# Editing a minibinder against Gsr2660

The target is the bacterial protein Gsr2660.

Target sequence: MTHITVDLPETVFSALRKTPDEFAQEMRVAAAIKWYELGQISQSKAAEIAGLSRAEFINALFRYQVSPCQYTEAELARELSDAD

Starting minibinder: SKEEILELALKFQRELTKIRRRNFLKASGNFDELKKNLREEIKEVEKRILQEAKDEGLDLELARRMMKRISRRVIDTADEIIEIFEEEREKARQ

Every structure and binding outcome here comes from prediction, and none has been measured.

## 1. K2R and T17Q

Consider K2R and T17Q, both in the binder's first helix. Predicted affinity is about the same as for the starting design, which remains the baseline.

Binder K2 forms a salt bridge with target D84, whereas arginine only grazes target L80 and S81. Further along, T17 rests against target S67, and the longer glutamine hydrogen bonds to both S67 and Q70. The gain at one site may offset the loss at the other, or neither may matter much.

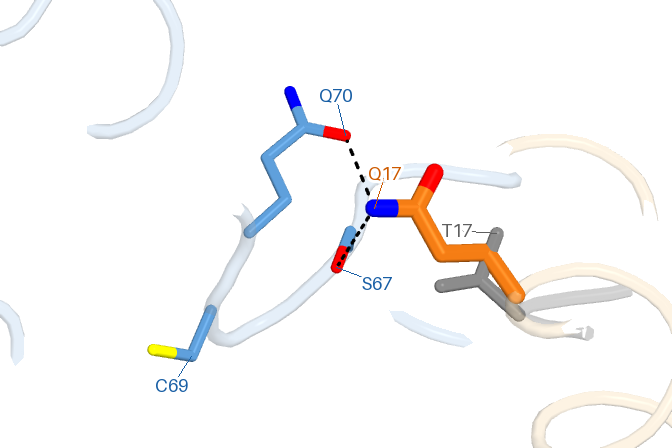
T17Q beside target S67, C69 and Q70, with the old side chain in gray, the new one in orange and target residues in blue. Throughout, dashed lines are the polar contacts of just the one model drawn; only those that persist from model to model count as bonds in the text.

## 2. I84M and F85G

With I84M and F85G in the third helix, the predicted interaction is severely undermined, and no reliable bound structure emerges.

In the baseline, binder I84 and F85 together cover target A55 and I58, with I84 also reaching R54. Methionine trades a branched side chain for a flexible one, while glycine removes the ring entirely and tends to destabilize helices. Lost hydrophobic cover is a plausible cause, though there are no trustworthy new contacts to check.

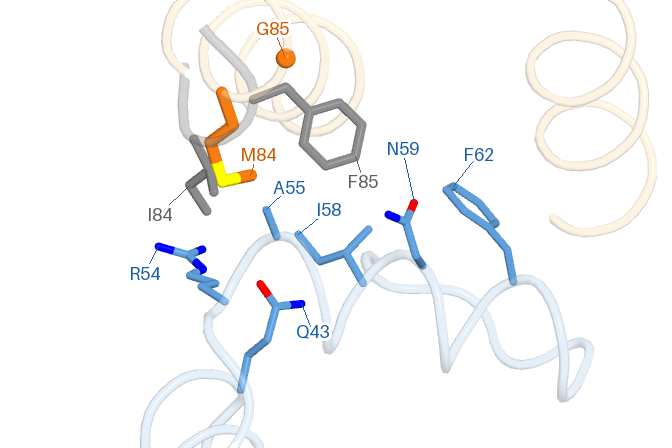
I84M and F85G with target R54, A55, I58 and nearby residues.

## 3. R21M and I70V

The candidate carrying R21M and I70V comes out level with the baseline in predicted affinity, so neither edit is kept.

Methionine in the first helix lies against target F62 and Q65, as binder R21 does, suggesting that a long side chain can serve here without a charge. In the third helix, I70 touches target Y71 and L76, which the smaller valine only brushes. That looser fit appears tolerable in this pairing.

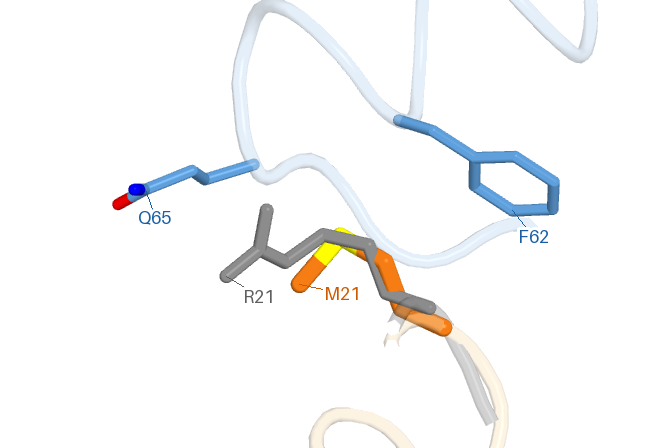
R21M next to target F62 and Q65.

## 4. R69L and R73K

Against the baseline, the candidate with R69L and R73K wins on predicted affinity. Both third-helix edits carry forward into a new baseline.

Binder R69 gives up a salt bridge with target E79, but leucine still touches that residue and adds contact with target Y71. Lysine at 73 keeps the arginine's contact with Y71 while losing its hydrogen bond to the target C69 backbone, which binder R20 now bonds to. Better nonpolar cover of the tyrosine ring may outweigh the lost salt bridge, although the edits' contributions cannot be separated.

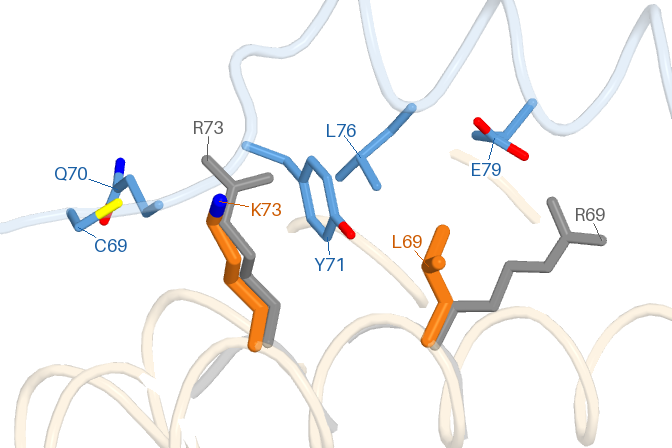
R69L and R73K around target C69, Q70, Y71, L76 and E79.

## 5. L10F and F24P

For L10F with F24P, both in the first helix, predicted affinity is far lower than the baseline's.

Phenylalanine at 10 keeps the leucine's contacts with target E73 and L76 and adds T72. Proline at 24 still touches target F62, but it lacks the old aromatic ring and cannot donate a helical backbone hydrogen bond. Meanwhile, binder K2, I5 and L6 lose contacts with target L80. A kink from proline or crowding from phenylalanine could be unseating the helix.

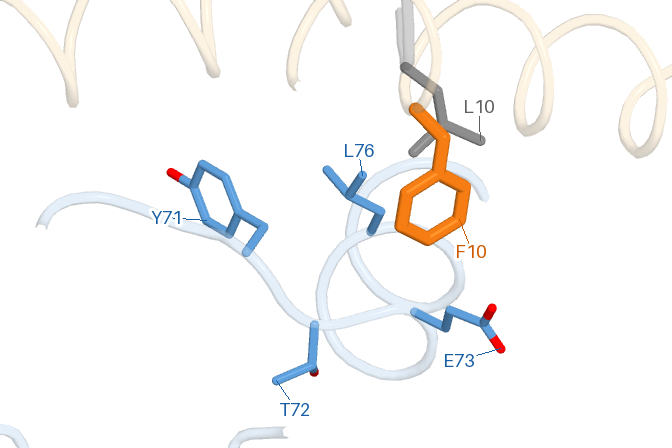
L10F among target Y71, T72, E73 and L76.

## 6. L10V and I81T

Consider L10V in the first helix and I81T in the third. The binder's predicted affinity falls sharply.

Valine still reaches target E73 but loses the leucine's contact with L76. Threonine stays against target I58 but loses the isoleucine's contact with P68, as does binder R20. Both edits shrink a hydrophobic side chain, and threonine adds a hydroxyl beside a greasy surface, so poorer packing at either site could be responsible.

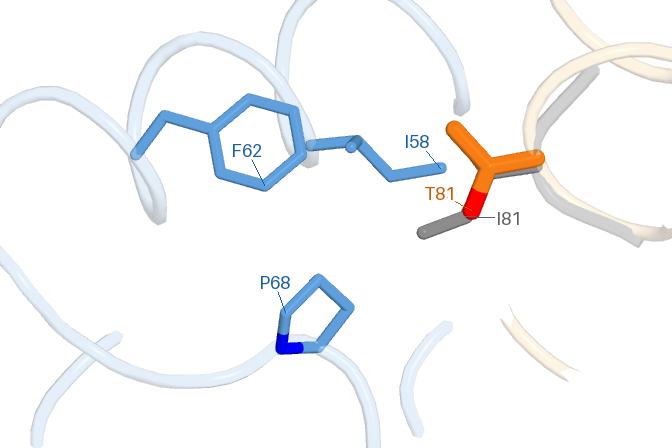
I81T near target I58, F62 and P68.

## 7. I70L and F85L

With I70L and F85L in the third helix, the modelled interaction is much weaker.

Leucine at 70 keeps the isoleucine's contact with target L76 and adds Y71. At 85, leucine touches target A55 but no longer reaches I58 as the phenylalanine does, and nearby binder E88 loses its hydrogen bond to target S53. The visible damage points toward position 85, where hydrophobicity without the ring's reach may be insufficient, but I70L could contribute.

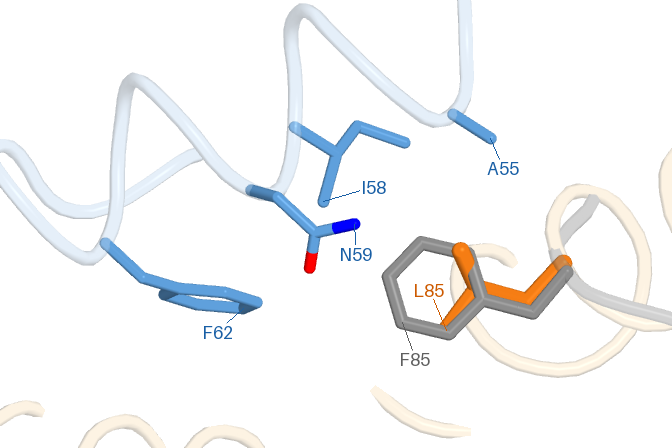
F85L facing target A55, I58, N59 and F62.

## 8. F24L and L25V

The candidate pairing F24L with L25V shows a large loss in predicted affinity.

These first-helix neighbors both lean on target F62 in the baseline. Leucine at 24 keeps in touch, but valine at 25 makes no lasting contact with the target. Binder R20 also loses its hydrogen bonds to target S67 and the C69 backbone, and R21 loses its bond to the F62 backbone. Shrinking the hydrophobic pair seems to disturb the polar contacts beside it.

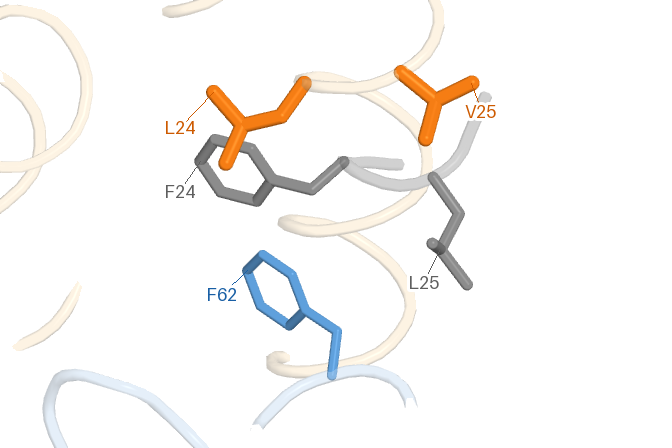
F24L and L25V beside target F62.

## 9. L10A and F85L

Against the baseline, the L10A and F85L candidate loses heavily on predicted affinity, and its placement on the target is too uncertain to interpret.

Alanine removes most of the binder side chain that meets target E73 and L76. F85L again removes the ring that covers target A55 and I58. Weakening two widely separated patches at once may leave too little to hold the binder in position.

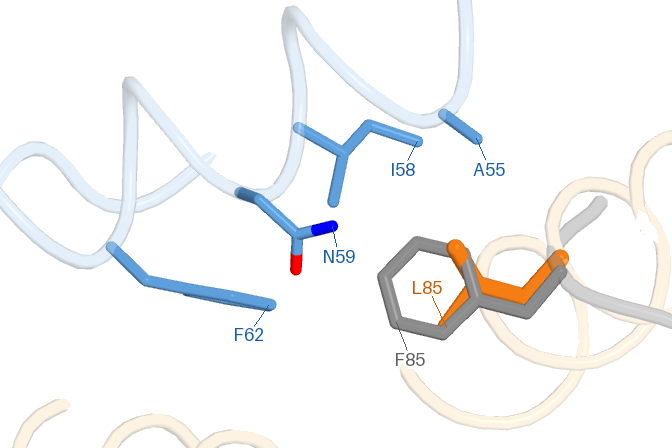
F85L with target A55, I58, N59 and F62.

## 10. L69F and F85Y

For L69F with F85Y, both in the third helix, predicted affinity is lower than the baseline's.

Phenylalanine at 69 keeps the leucine's contacts with target Y71 and E79 and adds L76. Tyrosine at 85 still covers target A55 and I58 and gains a hydrogen bond to N59. Those gains do not explain the outcome. Elsewhere, binder K2 and L6 lose contacts with target L80, and Q13 loses Q70, so the extra bulk may shift how the first helix sits.

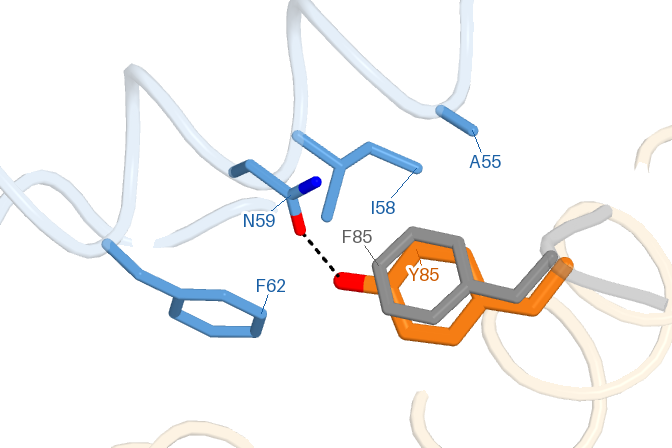
F85Y alongside target A55, I58, N59 and F62.

## 11. Q13H and L25F

Consider Q13H and L25F in the first helix. Predicted affinity drops far below the baseline's.

Binder Q13 lies against target Q70 and Y71 and hydrogen bonds to the Y71 backbone. Histidine gives up all of this and touches target L76 instead. Phenylalanine at 25 meets target F62, as leucine does. The clearest loss is the backbone bond, which a flexible glutamine may reach more easily than a rigid ring, though L25F is not cleared.

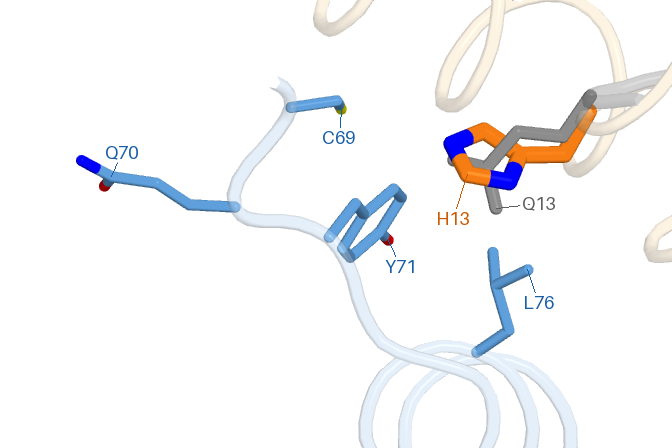
Q13H near target C69, Q70, Y71 and L76.

## 12. T17K and L69A

With T17K in the first helix and L69A in the third, the predicted interaction is badly weakened.

Lysine keeps the threonine's contacts with target S67 and Q70 and adds a hydrogen bond to Q70. Alanine loses the leucine's contact with target E79 and scarcely reaches Y71. Since a longer polar residue at 17 is tolerated in candidate 1, lost packing at 69 is the likelier cause, although lysine also brings a new charge.

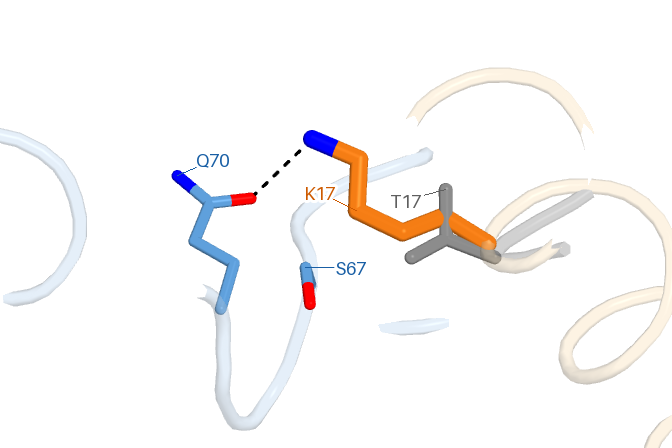
T17K beside target S67 and Q70.

## 13. R20Q and A78T

The candidate with R20Q and A78T comes out behind the baseline in predicted affinity.

From the first helix, binder R20 reaches into a target loop, resting against P68 and hydrogen bonding to S67 and the C69 backbone. The shorter glutamine only skims this area. Position 78, in the third helix, has no persistent target contact as alanine or threonine. The lost arginine bonds are therefore the more direct explanation.

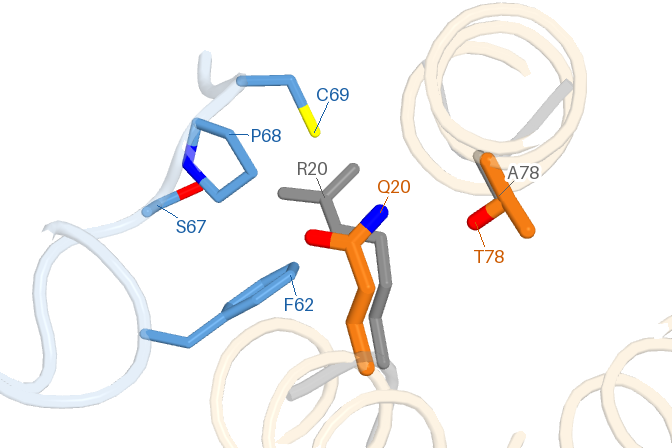
R20Q and A78T, shown with target F62, S67, P68 and C69.

## 14. R20Q and R65F

Against the baseline, the R20Q and R65F candidate loses on predicted affinity.

Glutamine again fails to reproduce the arginine's hydrogen bonds to the target loop. In the third helix, phenylalanine settles against target A83, which binder R65 only grazes, and binder L62 gains contact with A83 too. Seeing R20Q fall behind with two different partners strengthens the inference that arginine matters at 20. The worth of R65F cannot be read from this pair.

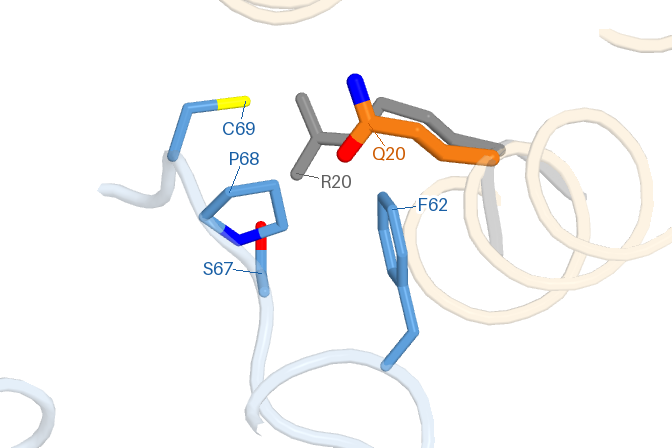
R20Q near target F62, S67, P68 and C69.

## 15. R20E and R21N

For the adjacent edits R20E and R21N, predicted affinity is far lower than the baseline's.

Glutamate touches target P68 but loses the arginine's bonds to S67 and the C69 backbone. Its carboxylate cannot donate a hydrogen bond to a backbone carbonyl, which fits a need for a long donor at 20. Asparagine at 21 keeps the arginine's contact and backbone bond with target F62 but loses Q65, possibly adding to the cost.

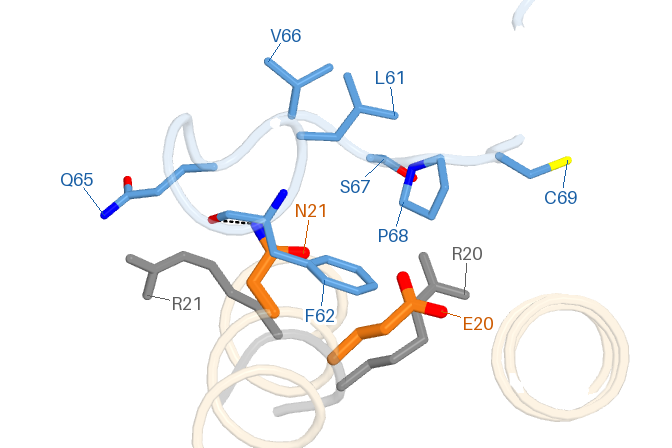
R20E and R21N along the target stretch that includes F62, Q65, S67, P68 and C69.

## 16. L6M and Q13S

Consider L6M and Q13S in the first helix. The predicted affinity is greatly reduced.

Methionine keeps the leucine's contacts with target L76, A77 and L80 and adds E73, although neighboring binder I5 loses L80. Serine makes no sustained target contact, giving up the glutamine's hold on Q70 and Y71. As with histidine, the bond to the target Y71 backbone disappears, suggesting that glutamine's length and amide suit this site.

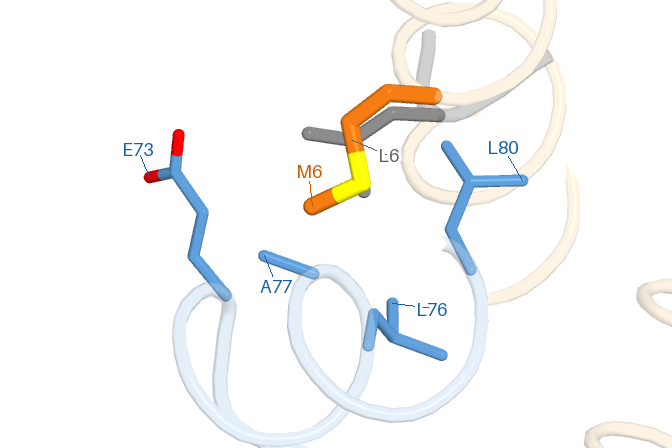
L6M among target E73, L76, A77 and L80.

## 17. R65F and T77N

With R65F and T77N in the third helix, the predicted interaction is reinforced. This candidate becomes the baseline, retaining R69L and R73K.

Phenylalanine again turns a glancing contact with target A83 into a steady one, and binder L62 joins it there. Asparagine touches target C69, just as threonine does. Elsewhere, binder T17 gains a hydrogen bond to target Q70, while K2 and L6 lose contacts with L80. Better hydrophobic cover of A83 is a plausible benefit, but R65F is not tested alone and T77N may contribute.

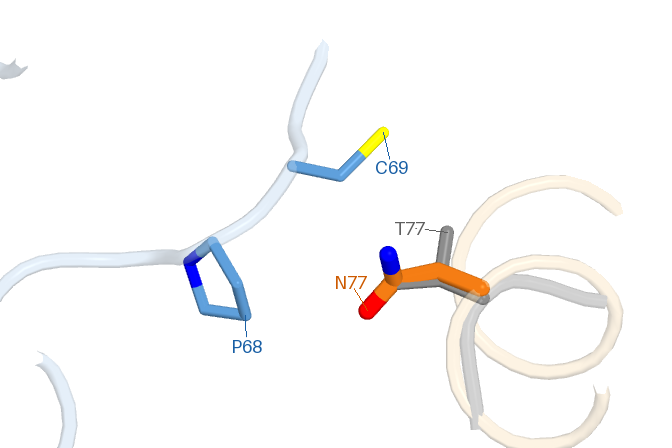
T77N next to target P68 and C69.

## 18. Q51K and L62D

The candidate combining Q51K and L62D shows a loss in predicted affinity, and the baseline stands.

Position 51, in the second helix, has no regular target contact before or after the edit. In the third helix, binder L62 nestles against target L80, A83 and D84. Aspartate keeps only L80 and puts a negative charge close to D84. Charge repulsion and lost hydrophobic contact probably account for the decline.

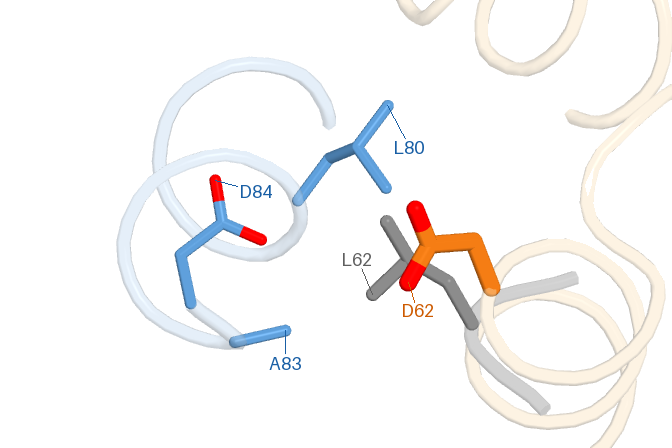
L62D near target L80, A83 and D84.

## What the predictions favor

The best design overall is candidate 17, carrying R65F, R69L, R73K and T77N. Its interface is modelled with confidence, and its predicted affinity is far better than the starting design's.

Final sequence: SKEEILELALKFQRELTKIRRRNFLKASGNFDELKKNLREEIKEVEKRILQEAKDEGLDLELARFMMKLISRKVIDNADEIIEIFEEEREKARQ

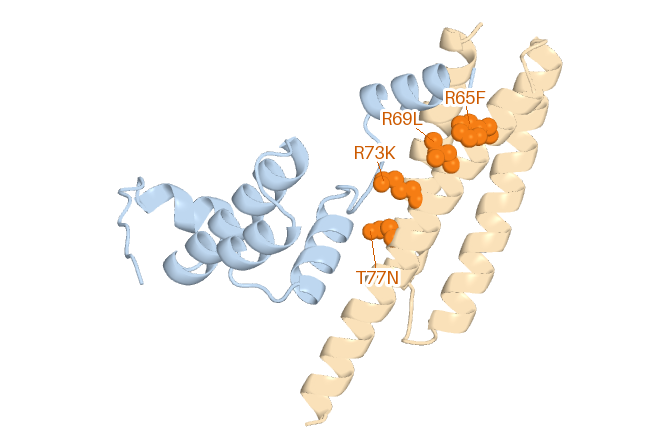
The final complex, with the target in pale blue, the binder in pale orange and side chains that differ from the start as orange spheres.

Because the edits come in pairs, preferences at single positions remain inferences. The predictions favor well-fitted hydrophobic side chains across several patches. Binder I81, I84 and F85 cover target I58, with the latter two also on A55, while F24 and L25 meet target F62. Binder I5, L6, L10, M66 and I70 line the target helix bearing L76 and L80. Leucine at 69 suits target Y71, accompanied by lysine at 73. L62 and F65 cover target A83 in a design that also places asparagine at 77 against target C69.

Among polar contacts, the predictions favor side chains long enough to hydrogen bond to the target's backbone: glutamine at 13 for Y71, and arginine at 20 for C69 as well as for S67. Binder E88 holds target S53, R54 and A55 through hydrogen bonds, though it is never varied. Positions 2, 17, 21 and 70 each tolerate a substitution of similar or compatible character.

The predictions argue against shrinking the hydrophobic anchors, putting proline or glycine in the contact helices, shortening residues 13 or 20, and placing an acid at 62 beside target D84. Extra bulk is no sure remedy, since the candidates with larger side chains at 10, 25 or 85 also lose predicted affinity.